Q: The target is the phenylalanyl-tRNA synthetase alpha subunit from Bacteroidota, possibly one domain of it. Target sequence: MRKDIEIPTVEGVDIAAVLEWNEEFMQNTWYAYLFNNTDKDMEAILIVSQASGIIDGEERATGSFRHAFPKLAPKESQKIELFDEAVFQLNNHFFLTFFTDAKLHDKAFTFPANSVSEDKLIELENSDKKGVLAL
The starting template is a 66-residue minibinder. Starting sequence: QELIEELYYSLREELIEIVKELYEESQANGGEDNAINEELYQQYLKVAEIFRVVQKEYEEEQAEEQ

The two are predicted to dock like this:
């Protein structure tokens, strides 16, 4: 498929739901993580997360949560926020804005309702972490 | 020509500084990312919208020069 014109597609930039041990809670805990699997710095990173969906026939939505990070080096990851299992039954959206090569990029990610669970963990590229990739 | 390039890099620097300020403020205030930073976030959105227009024009000029 040919990309026809101006698609600012950046491959190798992903968000995943990571399950990892939390020493304070003494249990495995889910976190949202940003992965930079490119060979370029990501700069001026802004992430907006929100969840929405239908529970028992009623529309539900969280507020928006915002995260800012100045930089993420190549092949590194950044913990974004605690990913509460209570919201897994909603659609979880992450909207990412960042610079690479002096160009501003936007990318949207979704964890569809009920898509995040321990039985869907995979090994993540360039990392010892295990998680579920957002779409 | 030179004006669009100067505007491009000036706006890029501004966006970088806004994100840095958002980050530093969240670290200083104990991590509440939403209510305290709303005005600065709205400023970011406004500048970013202008930047996207300028970026498109700049890229078109570079393509025409080739």
């Amino acid at each position: 498929m040919r990309k026809d014109i101006e698609i600012p597609t950046v491959e190798g930039v992903d968000i995943a739901a990571v399950l990892e041990w939390n020493e304070e809670f003494m249990q495995n805990t889910w976190y949202a993580y940003l992965f930079n699997n490119t060979d370029k710095d990501m700069e001026a990173i802004l992430i907006v997360s929100q969840a929405s969906g239908i529970i028992d026939g009623e529309e539900r939505a969280t507020g928006s949560f915002r995260h800012a990070f100045p930089k993420l080096a190549p092949k590194e990851s950044q913990k974004i926020e605690l990913f509460d299992e209570a919201v897994f039954q909603l659609n979880n959206h992450f909207f990412l804005t960042f610079f690479t090569d002096a160009k501003l990029h936007d990318k949207a990610f979704t964890f569809p309702a009920n898509s995040v669970s321990e039985d869907k963990l995979i090994e993540l590229e360039n990392s010892d972490k295990k998680g579920v990739l957002a779409l | 020509q030179e004006l669009i390039e100067e505007l491009y890099y000036s706006l890029r620097e501004e966006l970088i500084e806004i994100v840095k300020e958002l980050y530093e403020e969240s670290q200083a205030n104990g991590g509440e990312d939403n209510a305290i930073n709303e005005e600065l976030y709205q400023q970011y959105l406004k500048v970013a919208e202008i930047f996207r227009v300028v970026q498109k024009e700049y890229e078109e000029e570079q393509a025409e020069e080739q």
All structures and binding changes discussed here are computed by a structure prediction model; none is measured in a lab.
The first variant makes four substitutions on helix 2: p.Glu38Lys, p.Phe51Asp, p.Gln55Glu and p.Glu59Asp. How does it fare?

A: It is predicted to bind far more weakly, so the template stays. In the template, Glu38 forms a salt bridge with the target's Arg66, and Glu59 forms one with its Lys103. Phe51 lies against the target's Phe99 and Leu104, while the Gln55 side chain hydrogen-bonds to the backbone of Leu104. The variant has no reliable predicted placement, so its new contacts can't be read. One likely problem is Lys38, which would bring positive charge towards the target's Arg66.

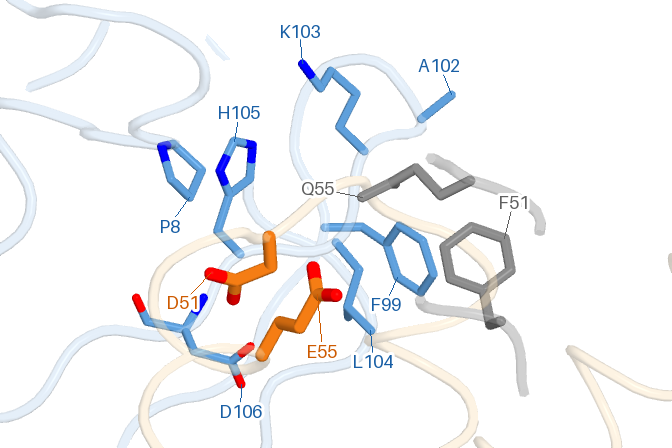
p.Gln55Glu and p.Phe51Asp near the target's Phe99, Leu104 and Lys103, with the variant laid onto the earlier design's pose; old side chains are gray, new ones orange and target residues blue. Each close-up shows one of several predicted models, with close polar atoms joined by dashes; the text goes by what most predictions agree on, which may be fewer bonds.

Q: What if p.Ala48Gln, p.Arg52Tyr and p.Gln55Lys are made together on helix 2?

A: The modelled interaction gets much weaker, and the template is kept. Ala48 only grazes the target's Leu104, and Gln48 adds just a light touch on Thr97. Arg52 rests against Leu104 and forms a salt bridge with the target's Asp106; Tyr52 keeps the Leu104 contact but has only a hydrogen bond to Asp106. Lys55 loses Gln55's hydrogen bond to the Leu104 backbone. Nearby, Glu59 also loses its salt bridge with the target's Lys103. Tyrosine's lack of positive charge probably makes it a poorer partner for Asp106.

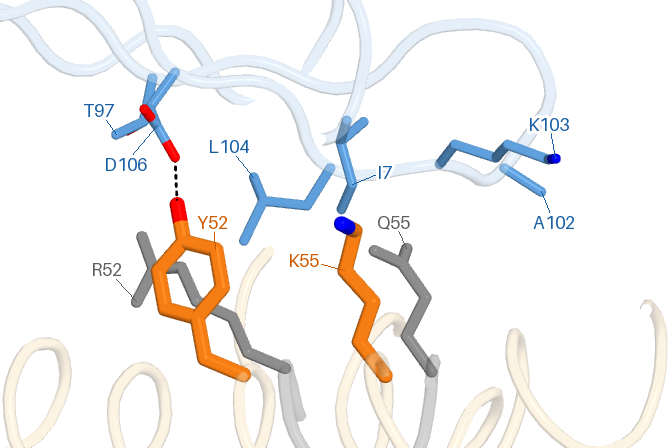
p.Arg52Tyr and p.Gln55Lys near the target's Lys103, Leu104 and Asp106.

Q: The next variant combines p.Tyr8Arg on helix 1, p.Asp33Pro in the loop and p.Tyr44Trp on helix 2. What happens?

A: Predicted affinity increases, and all three substitutions enter the template. Arg8 keeps the hydrogen bond that Tyr8 made to the backbone of the target's Ala102. Asp33 merely skims the target's Arg66 and His67, whereas Pro33 sits against Phe65 and His67. Trp44 retains Tyr44's contact with the target's Leu46 and reaches Thr97 as well. Elsewhere, Ile16 loses its contact with Phe99. Tryptophan's larger aromatic surface may help, but the three effects can't be separated.

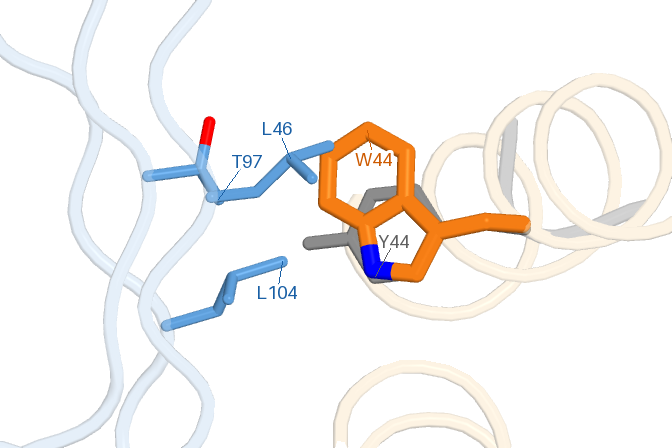
p.Tyr44Trp beside the target's Leu46, Thr97 and Leu104.

Q: From that template, how does p.Asn34Glu in the loop do alongside p.Arg52Asn on helix 2?

A: This pair is expected to hurt binding badly, and neither substitution is kept. Asn34 lies against the target's Phe65; Glu34 has no lasting contact. Asn52 loses Arg52's salt bridge with the target's Asp106 and only brushes Leu104. Gln55 also gives up its contact with Lys103 and its hydrogen bond to the Leu104 backbone. Replacing charged arginine with neutral asparagine plausibly removes useful attraction to Asp106.

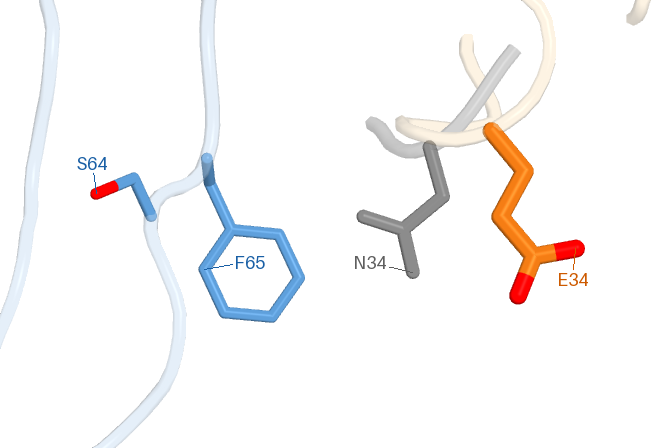
p.Asn34Glu near the target's Ser64 and Phe65.

Q: And p.Val19Met on helix 1, p.Ile36Tyr in the loop, and p.Arg52Asn with p.Glu59Trp on helix 2?

A: The combination is computed to be strongly unfavorable, leaving the template unchanged. Val19 touches the target's Ala44, while Met19 spreads across Ala44, Ile45, Leu46 and Ala68. Yet Tyr36 loses Ile36's contact with Arg66, and Asn52 again lacks the salt bridge with Asp106. Trp59 exchanges Glu59's salt bridge with the target's Lys103 for contact with Ile7 and Lys103. The binder also settles into a shifted placement, and Asn34 and Gln55 lose contacts. Extra contact at position 19 doesn't offset the rest, though no single cause can be isolated.

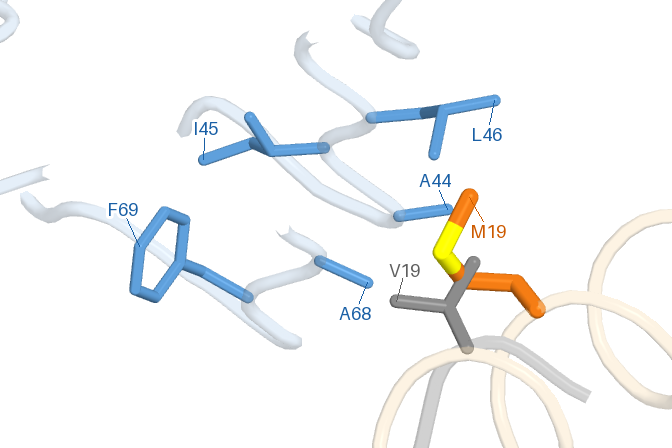
p.Val19Met near the target's Ala44, Ile45, Leu46 and Ala68.

Q: What about three substitutions on helix 1: p.Arg12Asn, p.Val19Ala and p.Leu22Lys?

A: Predicted affinity decreases sharply, and the template stands. Arg12 forms a salt bridge with the target's Glu43 and rests against Phe99 and Ala102. Val19 covers Ala44, and Leu22 lightly touches Leu46 and Ala68. The variant's placement is too uncertain to show what replaces these contacts. Asparagine's missing positive charge would, in all likelihood, cost the attraction to Glu43.

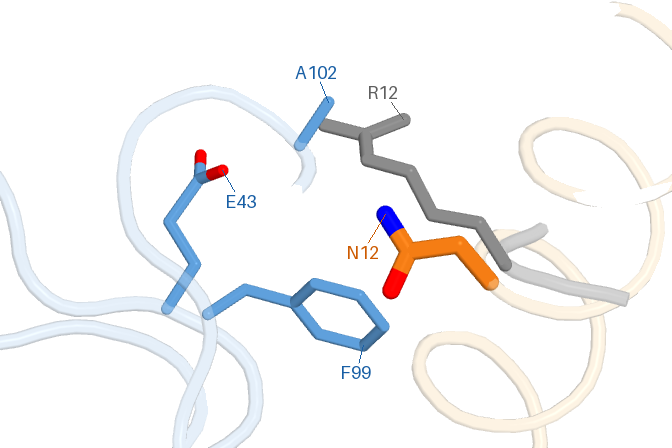
p.Arg12Asn near the target's Glu43, Phe99 and Ala102, with the variant laid onto the earlier design's pose.

Q: Now p.Leu22Met on helix 1 is paired with p.Glu59Leu on helix 2. What is the result?

A: The modelled interaction gets stronger, so Met22 and Leu59 join the template. Met22 turns Leu22's light touch on the target's Leu46 and Ala68 into fuller contact. Leu59 gives up Glu59's salt bridge with Lys103 but rests against the target's Ile5. Gln55 gains contact with Ile7, and Glu60 with Ile5. A nonpolar leucine probably suits this isoleucine-lined patch, although the pair doesn't show which substitution matters more.

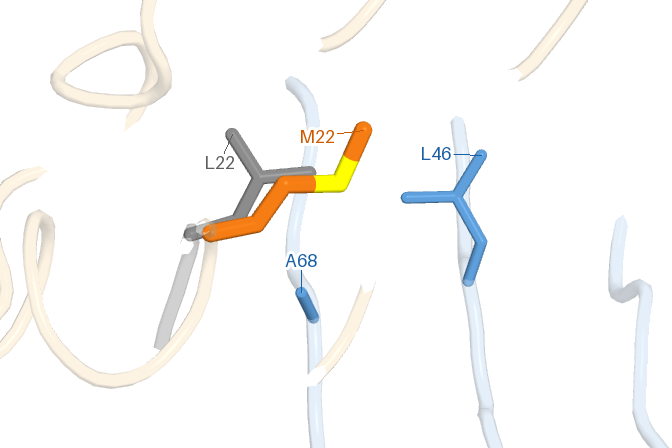
p.Leu22Met beside the target's Leu46 and Ala68.

Q: How does the new template respond to p.Arg12Lys on helix 1 and p.Arg52Asp on helix 2?

A: Binding is predicted to be far weaker, and both substitutions are dropped. Lys12 still rests against the target's Phe99 and Ala102, but the salt bridge between Arg12 and Glu43 is gone. Asp52 replaces Arg52's salt bridge with Asp106 by a faint touch on Leu104. Met22 also loses its contact with Leu46. At position 52, a negative side chain facing the target's negative Asp106 is a likely source of repulsion.

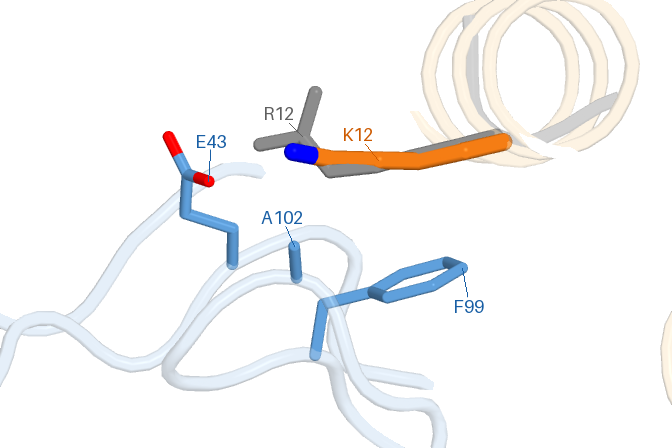
p.Arg12Lys near the target's Glu43, Phe99 and Ala102.

Q: Consider p.Ile16Val and p.Val19Tyr, both on helix 1.

A: This variant is predicted to bind more weakly, so the template remains. Val16 loses Ile16's slight touch on the target's Ala44. Tyr19, by contrast, expands Val19's contact with Ala44 to include Ile45, Leu46, Ala68 and Pro70, and its side chain hydrogen-bonds to the backbones of Ile45 and Phe69. Trp44 gains contact with Leu104. Against that, Arg12 loses its salt bridge with Glu43, and Met22 its contact with Ala68. Tyrosine's bulk may disturb these neighbors, but the contacts alone don't settle the matter.

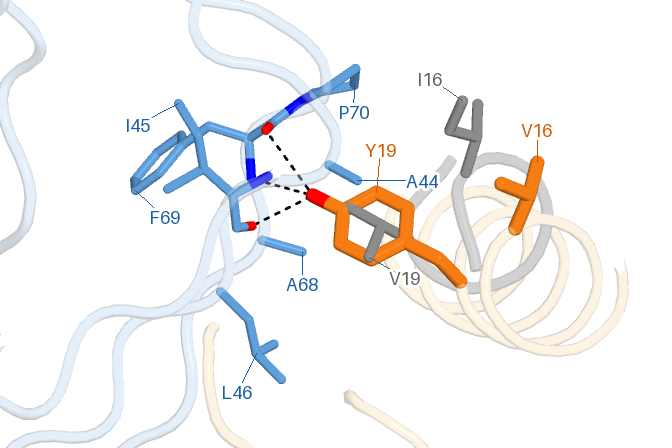
p.Val19Tyr and p.Ile16Val near the target's Ala44, Ile45, Leu46 and Phe69.

Q: Next come p.Arg12Lys on helix 1 and p.Glu38Leu, p.Phe51Trp and p.Arg52Glu on helix 2. What do they do together?

A: They are expected to hurt severely, and none is carried forward. Lys12 stays against the target's Phe99 and hydrogen-bonds to the backbone of Asp101, but loses the salt bridge with Glu43. Leu38 only skims Arg66, where Glu38 made a salt bridge. Trp51 preserves Phe51's contacts with Phe99 and Leu104. Glu52 loses the salt bridge with Asp106, and Gln55 loses its hydrogen bond to the Leu104 backbone. Uncharged Leu38 probably forfeits attraction to Arg66, but the four effects remain entangled.

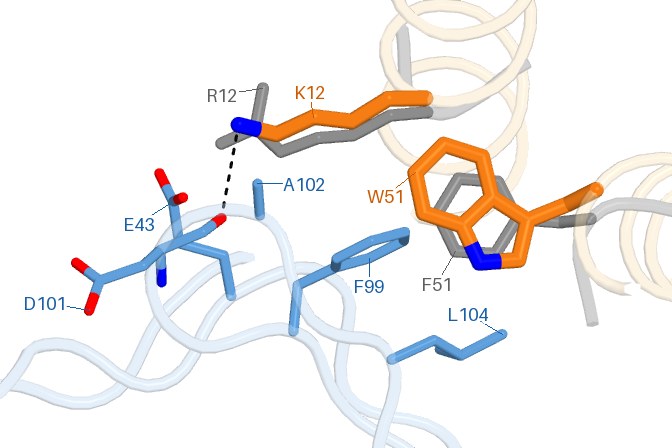
p.Arg12Lys and p.Phe51Trp near the target's Glu43, Phe99, Asp101 and Leu104.

Q: What follows from p.Glu21Arg on helix 1, p.Ala35Gly and p.Ile36Ala in the loop, and p.Glu57Arg on helix 2?

A: The set is computed to be favorable, and all four substitutions enter the template. Little of this is visible at the interface. Positions 21, 35 and 57 have no lasting target contact before or after the change. Ala36 reduces Ile36's contact with the target's Arg66 and His67 to a light touch on Arg66. Asn34 gains contact with Arg66, while Met22 loses Ala68. The contacts don't explain the improvement, and no one substitution can claim it.

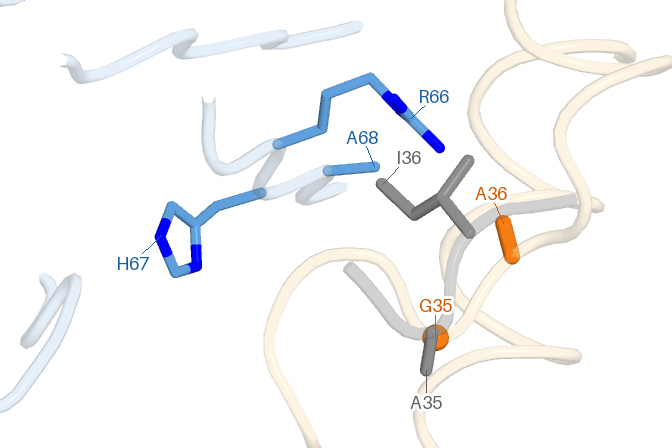
p.Ile36Ala and p.Ala35Gly near the target's Arg66, His67 and Ala68.

Q: Does the template tolerate p.Gln55Arg and p.Glu60Arg on helix 2?

A: Predicted affinity falls steeply, and the template is retained. Gln55 touches the target's Ile7 and Leu104 and hydrogen-bonds to the Leu104 backbone; Arg55 instead ends up close to Lys103. Glu60 makes a salt bridge with the target's Arg2 and rests against Ile5, but Arg60 keeps neither contact. Two added positive charges near a lysine and an arginine are probably unwelcome.

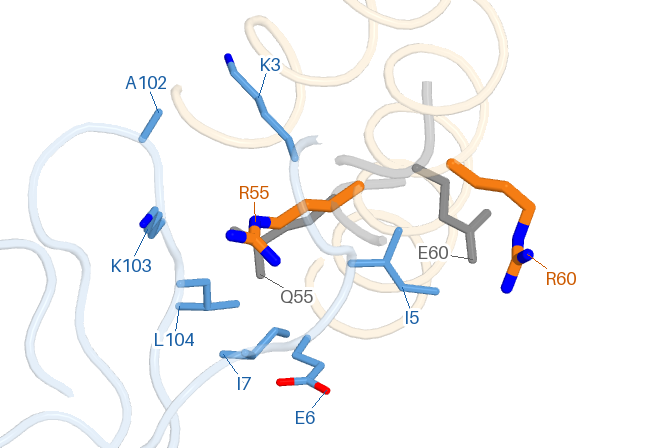
p.Gln55Arg and p.Glu60Arg near the target's Ile5, Ile7, Lys103 and Leu104.

Q: What about milder swaps, p.Tyr23Met on helix 1 with p.Glu60Asp on helix 2?

A: The modelled interaction still becomes much weaker, and the template is unchanged. Met23 keeps Tyr23's contact with the target's Ala68 and Pro70 but loses Phe69. Asp60 stays against Ile5 without Glu60's salt bridge to Arg2. Val19 gains contact with Ala68, whereas Asn34 loses its contact with Arg66. Aspartate has the right charge but a shorter side chain, which may explain the lost salt bridge.

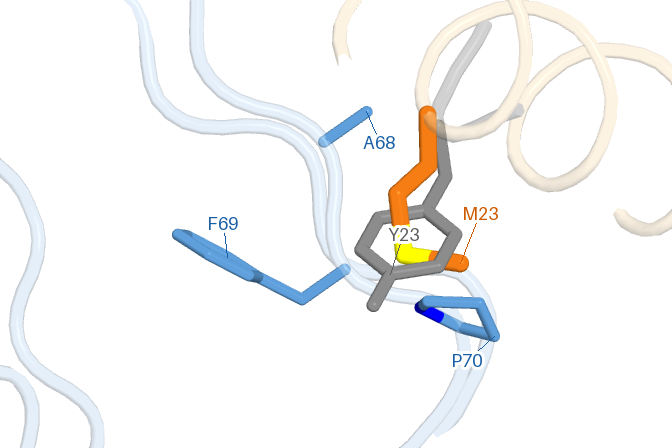
p.Tyr23Met near the target's Ala68, Phe69 and Pro70.

Q: How do p.Asn34His in the loop and p.Arg52Pro and p.Gln55Phe on helix 2 score as a group?

A: They are predicted to weaken binding greatly, so none is adopted. Asn34's side chain hydrogen-bonds to the backbones of the target's Ser64 and Arg66, its own backbone bonds to that of Arg66, and it rests against Phe65 and Arg66. Arg52 holds Asp106 in a salt bridge, and Gln55 bonds to the Leu104 backbone. No dependable placement emerges for the variant, so the fate of each contact is unknown. Proline within helix 2 is a plausible source of trouble, since it commonly disrupts helices.

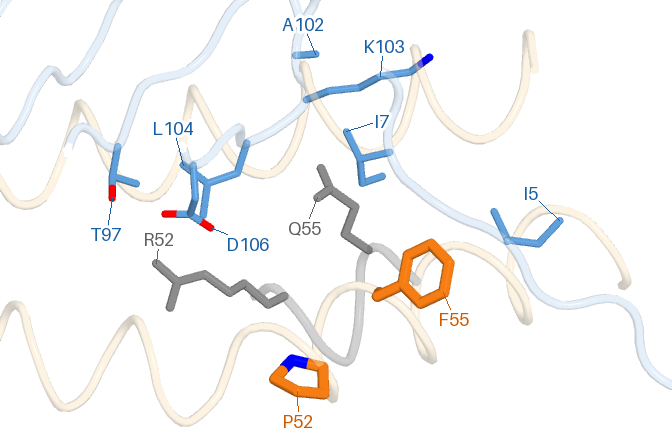
p.Gln55Phe and p.Arg52Pro near the target's Ile7, Leu104 and Asp106, with the variant laid onto the earlier design's pose.

Q: Then p.Val19Ala on helix 1 and p.Arg52Lys on helix 2?

A: Even these are computed to be highly unfavorable, and the template stays. Ala19 still touches the target's Ala44. Lys52 keeps the salt bridge with Asp106 and adds contact with Leu104, while Glu60 gains contact with Arg2. In the loop, Pro33 loses Phe65 and Asn34 loses Arg66. Alanine's smaller nonpolar surface may contribute, but the contacts don't account for so large a drop.

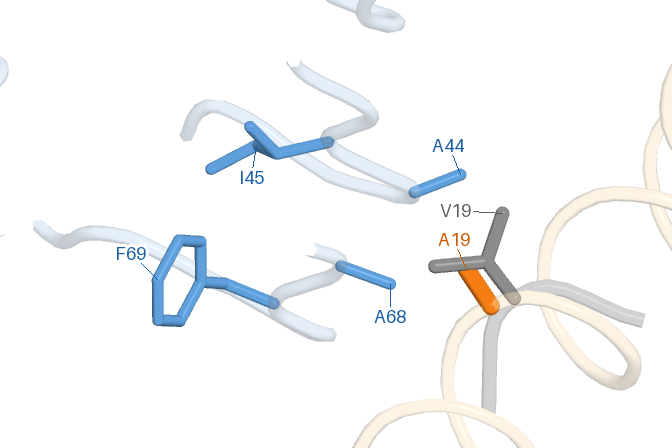
p.Val19Ala near the target's Ala44, Ile45, Ala68 and Phe69.

Q: And p.Arg12Tyr on helix 1, p.Pro33Arg in the loop and p.Gln55Asn on helix 2?

A: Binding is predicted to be much weaker, and the template is kept. Tyr12 abandons Glu43, Phe99 and Ala102 for the target's Ile7, Pro8 and Leu104, including a hydrogen bond to the Leu104 backbone. Arg33 only grazes Phe65 and Arg66, where Pro33 rests against Phe65 and His67. Asn55 has no lasting contact. The whole binder shifts, Asn34 loses its hydrogen bond to the Ser64 backbone, and Leu59 and Glu60 lose Ile5. Asparagine's shorter side chain may be unable to replace Gln55.

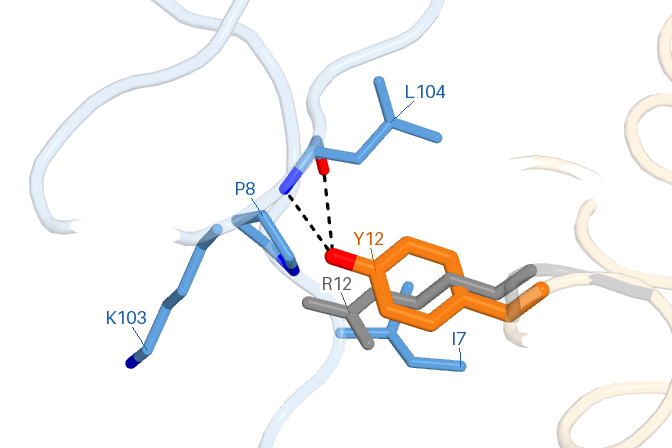
p.Arg12Tyr near the target's Ile7, Pro8, Lys103 and Leu104, with the old binder laid onto the new pose.

Q: Which design is best overall?

A: It is the template carrying Arg8, Arg21, Met22, Pro33, Gly35, Ala36, Trp44, Arg57 and Leu59. It is predicted to bind far more tightly than the starting design. Final sequence: QELIEELRYSLREELIEIVKRMYEESQANGGEPNGANEELYQQWLKVAEIFRVVQKRYLEEQAEEQ

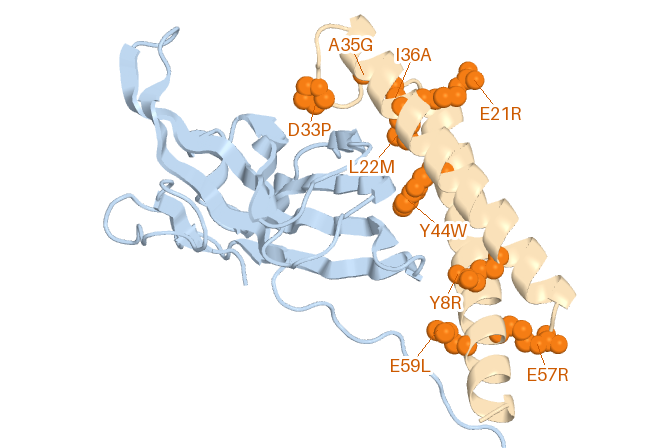
The whole final complex, with the target pale blue, the binder pale orange and the side chains that differ from the start shown as orange spheres.

Q: What does this target want from a binder?

A: The predictions favor charges matched to the target at four positions: Arg12 for Glu43, Glu38 for Arg66, Arg52 for Asp106 and Glu60 for Arg2. Charge alone isn't enough, since variants with Lys12, Lys52 or Asp60 all fare far worse. Gln55 looks similarly demanding: its side chain reaches the Leu104 backbone, and variants with Glu, Lys, Arg, Phe or Asn there all lose heavily.

Nonpolar and aromatic side chains suit the surfaces between these polar contacts. The best design has Val19 on Ala44, Met22 on Leu46, Tyr23 on Ala68, Phe69 and Pro70, Trp44 on Leu46 and Thr97, Phe51 on Phe99 and Leu104, and Leu59 on Ile5 and Ile7. In the loop, Pro33 and Asn34 meet the 64–67 stretch of the target.

The predictions advise against like charges near Arg2, Arg66, Lys103 or Asp106, and against judging a substitution by contact count: Met19 and Tyr19 both touch more of the target, yet their variants are predicted to bind more weakly. All of this stays provisional, because every variant combines several substitutions and none isolates a single position.